# Side-chain variation in a nanobody designed against a RelE/StbE toxin

The starting design was a 121-residue nanobody modelled against a loop-rich face of a RelE/StbE family mRNA interferase, a type II toxin from the Patescibacteria group.

Target sequence: MLNIITDTKFKKSFKKKDKFVQNKTIERIRIFRKDPFNILLNNHSLEGEYKGKRSFNITGDYRIIFYYINEDTVCFIDIGTHSELYE

Starting nanobody: EVKLVESGGGLVQPGGSLRLSCAASGRTISTFNIGWYRQTPGKQRDLVAGIFDEGIKRYGDSVKGRFTISRDNTKNTVYLQMNSLKPEDTAVYYCAAQRSSGYPLDLKSYWGQGTQVTVSS

Co-folded model of the target and the binder:
Amino acid sequence: MLNIITDTKFKKSFKKKDKFVQNKTIERIRIFRKDPFNILLNNHSLEGEYKGKRSFNITGDYRIIFYYINEDTVCFIDIGTHSELYE
Amino acid sequence: EVKLVESGGGLVQPGGSLRLSCAASGRTISTFNIGWYRQTPGKQRDLVAGIFDEGIKRYGDSVKGRFTISRDNTKNTVYLQMNSLKPEDTAVYYCAAQRSSGYPLDLKSYWGQGTQVTVSS
């Protein structure tokens, strides 16, 4: 299973989300750790400001921004909606 | 649309090797995440190995060190080299592809029909 390290920004952003989003995030992280290729995640590379990073979907418009430290470990940078992350 | 065709399965002794191929047609797979999955009767499909569009590879814990995934974009094909095969590797192996771009609404997985791998003593 993937090892996960979290950035301070991710921790702060996650704490600000309501309980429903937090619970869905925990559920999606479990799926992500087992199979980062799961179609529900829409795991894809990013462009622009986040070039070199990837994202996967949580629920609705929420996503996690992350990158691979190595093949077995990822760093979660932030969580939010499209507007919160890109604007 | 992408069409995927697996090949290279068969019967092999424990300790043997097989090389599976997943040939894609319809669209180039260079911007896709590609995974090999396996399934035994009555169980869910498990990720065996995957390769992201940017080339980062991921292996299931039970196959790490024995299997190697690779991609040849000029042949539009993904390979799974399977070494040191064990009876527990017996399954139907499926290739799956999904877009790695951020385009909304393309949330499709494309699946092959599978190829049987049997490892018997």

Numbering runs sequentially along each chain, not by an antibody scheme. Binder residues N33, L47, F52 and R58 surrounded target F37, while D53 and E54 in the binder's CDR2 loop formed salt bridges with target R54. CDR3 lay against target I39 and N42, and the framework reached target M1, D35 and D72. All structures and binding effects here were computed, and only experiment could confirm them. Each trial mutated the best design so far, called the template, and was compared with it.

## Trial 1: G to I at position 50, D to N at 53, K to E at 108

With these mutations, the nanobody was predicted to bind far worse and could not be placed reliably. Binder D53 had hydrogen-bonded to target S45 and paired with target R54, a salt bridge that neutral asparagine cannot make. Binder G50 and K108 had only grazed the target, but no single mutation could be blamed.

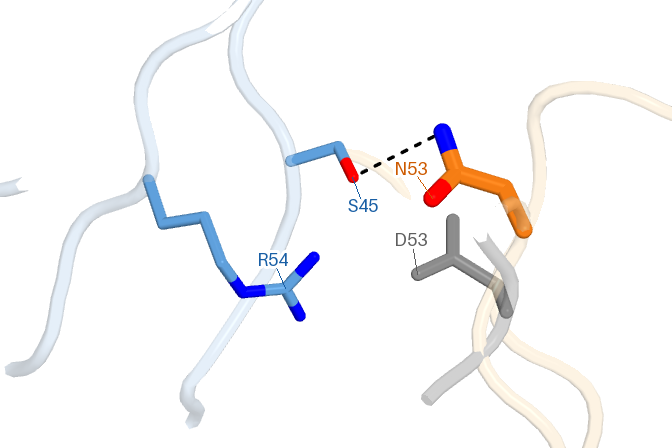
D to N at position 53 beside target S45 and R54, with the old side chain gray, the new one orange and target residues blue. The close-ups each come from a single predicted structure, whose polar contacts are dashed; the description keeps to bonds found in a majority of the models.

## Trial 2: G to S at position 102

The S102 form was predicted to grip the target far more tightly, and it became the template. Glycine in this CDR3 position had scarcely met target H44, whereas serine hydrogen-bonded to it. Binder S100 also gained a hydrogen bond to the backbone of target S45, suggesting that replacing a flexible glycine helped settle the loop.

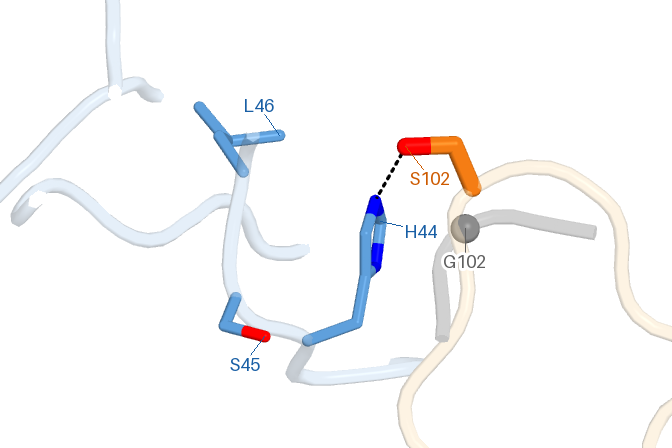
G to S at position 102, with target H44, S45 and L46.

## Trial 3: R to P at position 58

The computed verdict on proline was greatly reduced binding, with no dependable pose. In CDR2, R58 had formed a salt bridge with target D72, hydrogen-bonded to the backbones of target M1 and E71, and rested against target L2 and F37. Proline lacks that charge and reach, and may also have distorted the backbone.

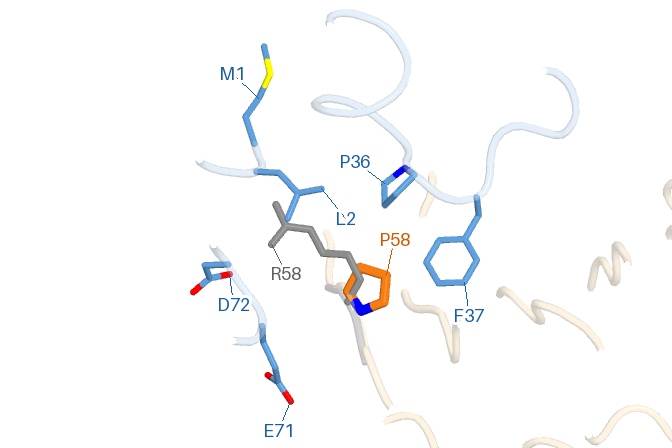
R to P at position 58, laid onto the template's pose, with target M1, L2, F37, E71 and D72.

## Trial 4: I to L at position 34, K to M at 57, S to Y at 100

This combination was predicted to be highly detrimental, and its placement was uncertain. Binder I34 and K57 had been marginal to the interface, but S100 had lain against target H44 while bonding to the S45 backbone. A tyrosine ring might not fit there, although its effect was not isolated.

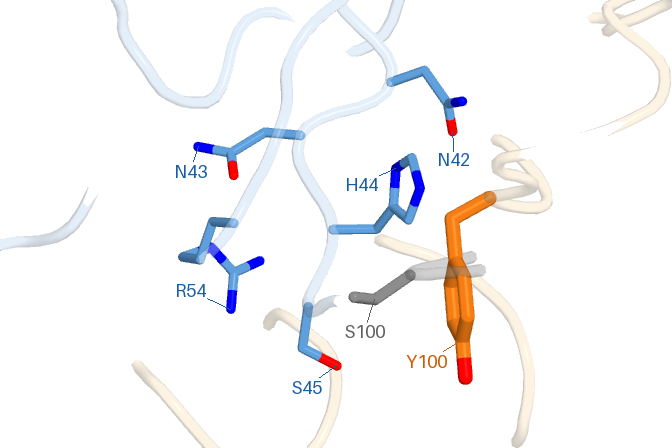
S to Y at position 100, with target N42, N43, H44, S45 and R54.

## Trial 5: R to Q at position 58

Glutamine gave a poorer predicted binder than the template. It kept the bond to the target's E71 backbone and lay against target P36, F37 and Y68, but gave up the contacts with M1, L2 and D72. Binder N33 also lost a hydrogen bond to target R54. These losses together may have outweighed the new packing in this template.

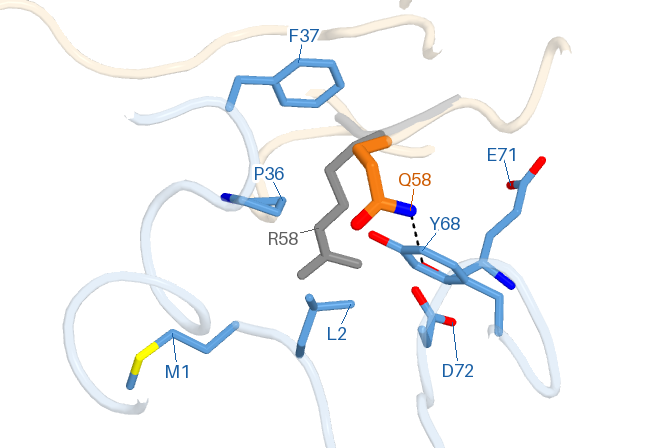
R to Q at position 58, with target P36, F37, Y68, E71 and D72.

## Trial 6: Q to F at position 98

With phenylalanine in this CDR3 position, predicted binding was far worse, and no trustworthy complex emerged. Binder Q98 had hydrogen-bonded to the backbone of target F37 and leaned on target I39. A phenyl ring cannot supply that bond and may have been too bulky.

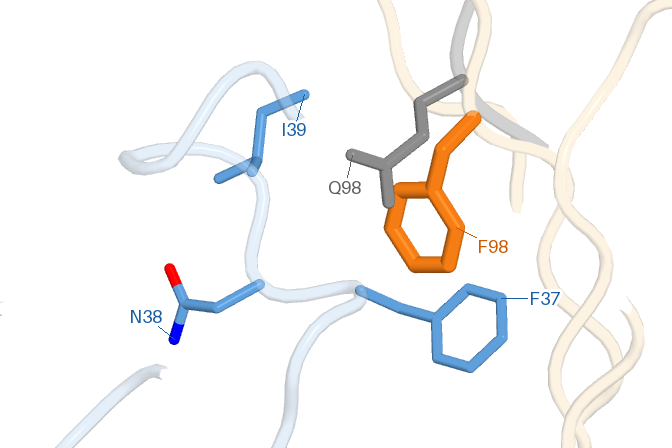
Q to F at position 98, with target F37, N38 and I39.

## Trial 7: S to Q at position 100

The Q100 form was expected to hold the target far less tightly and had no well-defined pose. Serine had fitted against target H44 and the S45 backbone. Since glutamine can also form hydrogen bonds, its length was the likelier problem, in keeping with the tyrosine-containing variant.

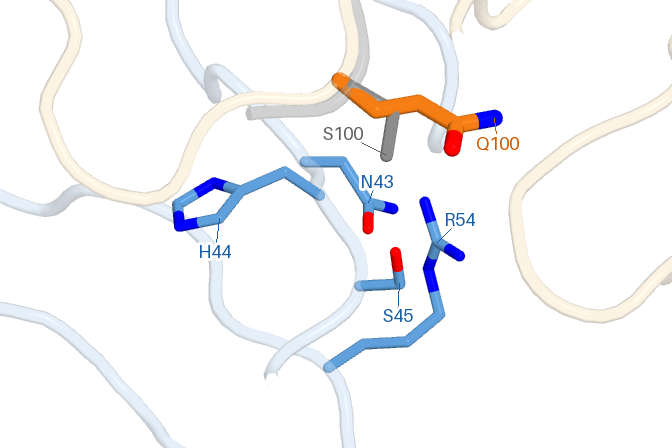
S to Q at position 100, laid onto the template's pose, with target N43, H44, S45 and R54.

## Trial 8: Q to L at position 98

The prediction for leucine was sharply reduced binding. It touched target F37 but lacked glutamine's backbone bond and its contact with target I39. The hydrogen bonds from binder N33 to target R54 and from binder S100 to target S45 also disappeared. Both hydrophobic replacements thus pointed to a need for glutamine's polar amide.

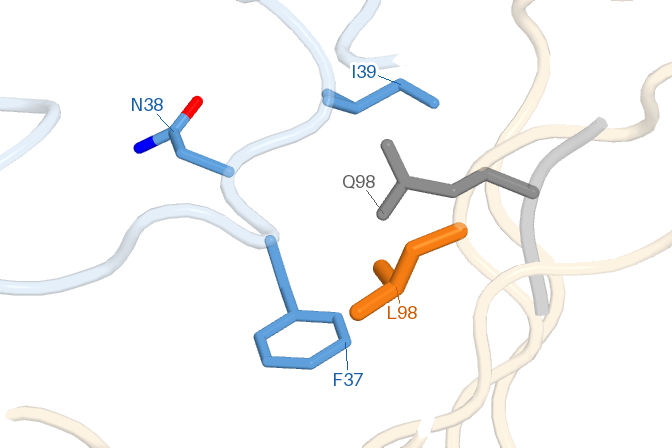
Q to L at position 98, with target F37, N38 and I39.

## Trial 9: S to L at position 109

Relative to the template, this CDR3 mutation was predicted to be detrimental. Leucine settled against target I39, which serine had only brushed in the template, but binder Y37 lost its packing against target D35. The larger side chain may have made its own contact at the expense of the wider fit.

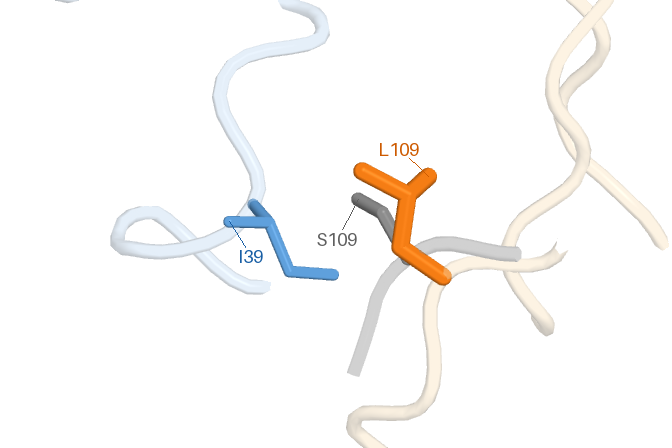
S to L at position 109, with target I39.

## Trial 10: E to D at position 54

Aspartate made a weaker binder in the prediction. It retained the salt bridge with target R54 but not the packing. Binder S101 gained a backbone hydrogen bond to target N42, while binder N33 lost its bond to target R54 and binder S100 lost its contacts with target H44 and S45. Keeping the charge pair with a shorter side chain may have displaced the other loops.

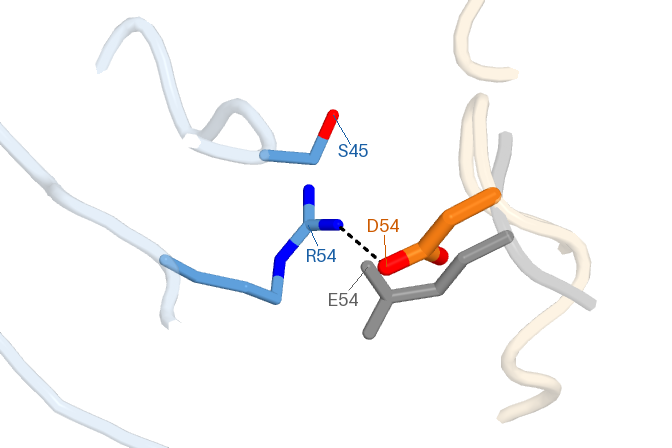
E to D at position 54, with target S45 and R54.

## Trial 11: L to A at position 105

With alanine in place, the nanobody was predicted to bind better, and A105 joined S102 in the template. Neither residue at this CDR3 position made a lasting contact with the target, so the contacts did not explain the gain.

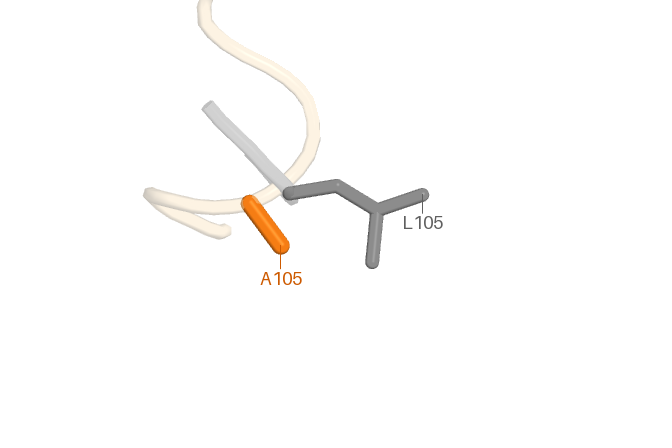
L to A at position 105, with no target residue near enough to be drawn.

## Trial 12: K to N at position 57, S to L at 102, S to V at 109

This form was computed to grip far less tightly and could not be positioned with confidence. In the template, the three binder residues made only glancing contact with target E71, H44 and I39, respectively. Replacing two small polar CDR3 residues with hydrophobic ones may have disturbed the loop, but the three effects were inseparable.

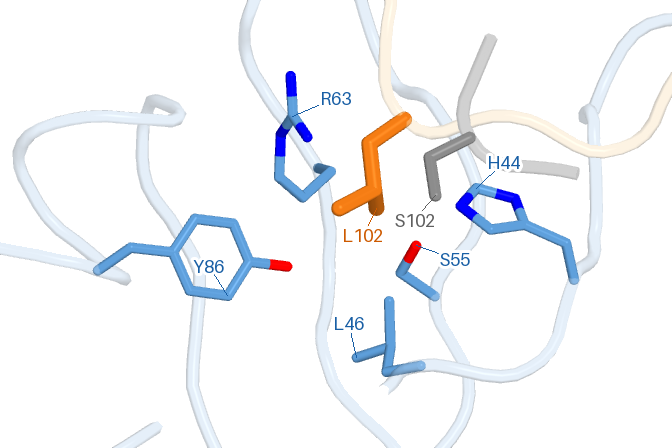
S to L at position 102, with target H44, L46, S55, R63 and Y86.

## Trial 13: R to Q at position 58

On the template carrying A105, the verdict on glutamine was essentially unchanged predicted binding, and R58 was retained. Glutamine again traded target M1, L2 and D72 for P36 and Y68, but this time no loss was seen elsewhere. The cost of removing arginine therefore appeared to depend on the surrounding sequence.

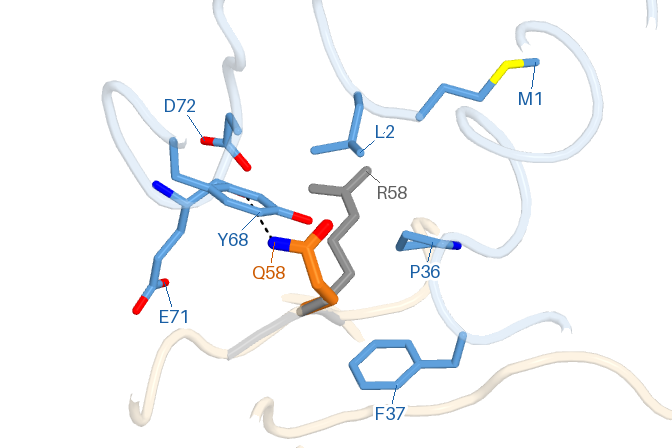
R to Q at position 58, with target P36, F37, Y68, E71 and D72.

## Trial 14: I to L at position 29, I to V at 34, F to Y at 52

Together these mutations were predicted to benefit binding, and all three entered the template. Binder Y52 kept the ring's contacts with target F37, N43, R54 and Y68, lost that with P36, and added hydrogen bonds to N43 and Y68. Binder S102 also came to rest against target H44. In CDR1, position 29 still had no stable contact and position 34 still only skimmed target F37. The tyrosine hydroxyl was a plausible contributor, but it was not tested alone.

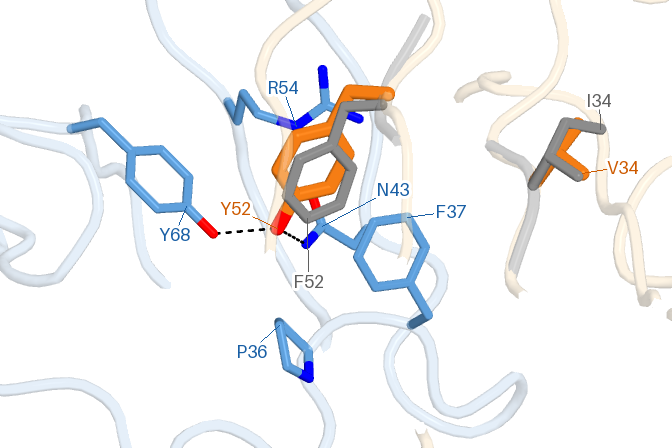
F to Y at position 52 and I to V at position 34, with target P36, F37, N43, R54 and Y68.

## Trial 15: E to D at position 54

On this template, aspartate yielded a far poorer predicted binder. The salt bridge with target R54 survived, and binder R58 gained contact with target Y68. However, binder S100 lost a hydrogen bond to target S45, and binder S102 no longer lay against target H44. As before, shortening this acid seemed to unsettle CDR3.

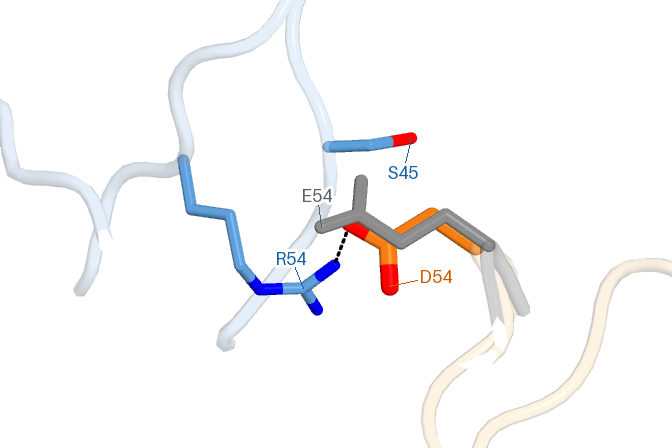
E to D at position 54, with target S45 and R54.

## Trial 16: I to F at position 51

With phenylalanine here, modelled binding was far worse and no reliable arrangement was found. Binder I51 had hardly reached target F37, so lost contacts offered little explanation. The larger ring may have deformed CDR2 beside its contact residues 52 to 54.

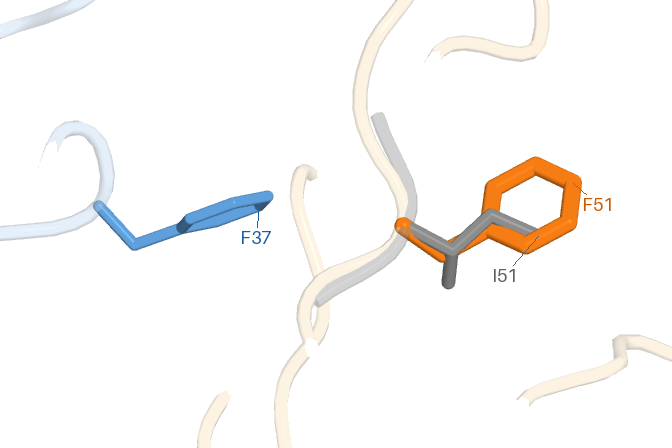
I to F at position 51, laid onto the template's pose, with target F37.

## The design carrying L29, V34, Y52, S102 and A105

The best design overall came from trial 14. It combined I to L at position 29, I to V at 34, F to Y at 52, G to S at 102 and L to A at 105. It was predicted to bind far better than the start, with a confidently modelled interface.

Final nanobody: EVKLVESGGGLVQPGGSLRLSCAASGRTLSTFNVGWYRQTPGKQRDLVAGIYDEGIKRYGDSVKGRFTISRDNTKNTVYLQMNSLKPEDTAVYYCAAQRSSSYPADLKSYWGQGTQVTVSS

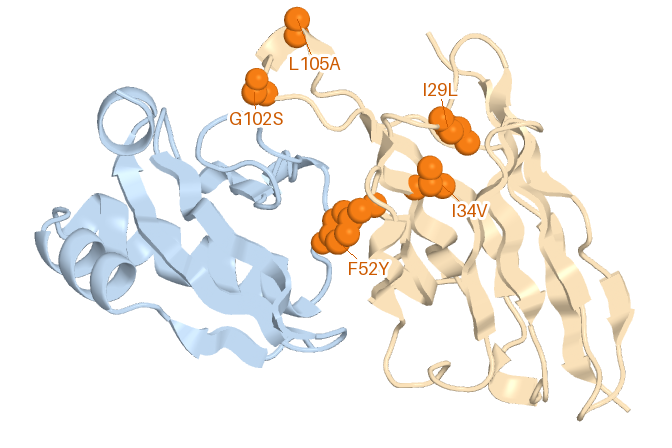
The whole final complex, with the target pale blue, the binder pale orange and side chains differing from the start as orange spheres.

The predictions favored a binder that surrounded target F37 with N33, L47, R58 and an aromatic ring at position 52, while Q98 bonded to the F37 backbone. Tyrosine supplied that ring in the best design and also hydrogen-bonded to target N43 and Y68. Target R54 was met by acids at binder positions 53 and 54, with glutamate's reach preferred at 54. Beside target H44 and S45, small polar serines suited positions 100 and 102. Arginine was the safest choice at 58, although glutamine matched it in one template, and alanine was preferred to leucine at 105.

The predictions disfavored proline at 58, hydrophobic residues at 98, aspartate at 54 and added bulk at 51, 100 or 109. On this surface, polar side chains of suitable length generally fared better than larger hydrophobic ones.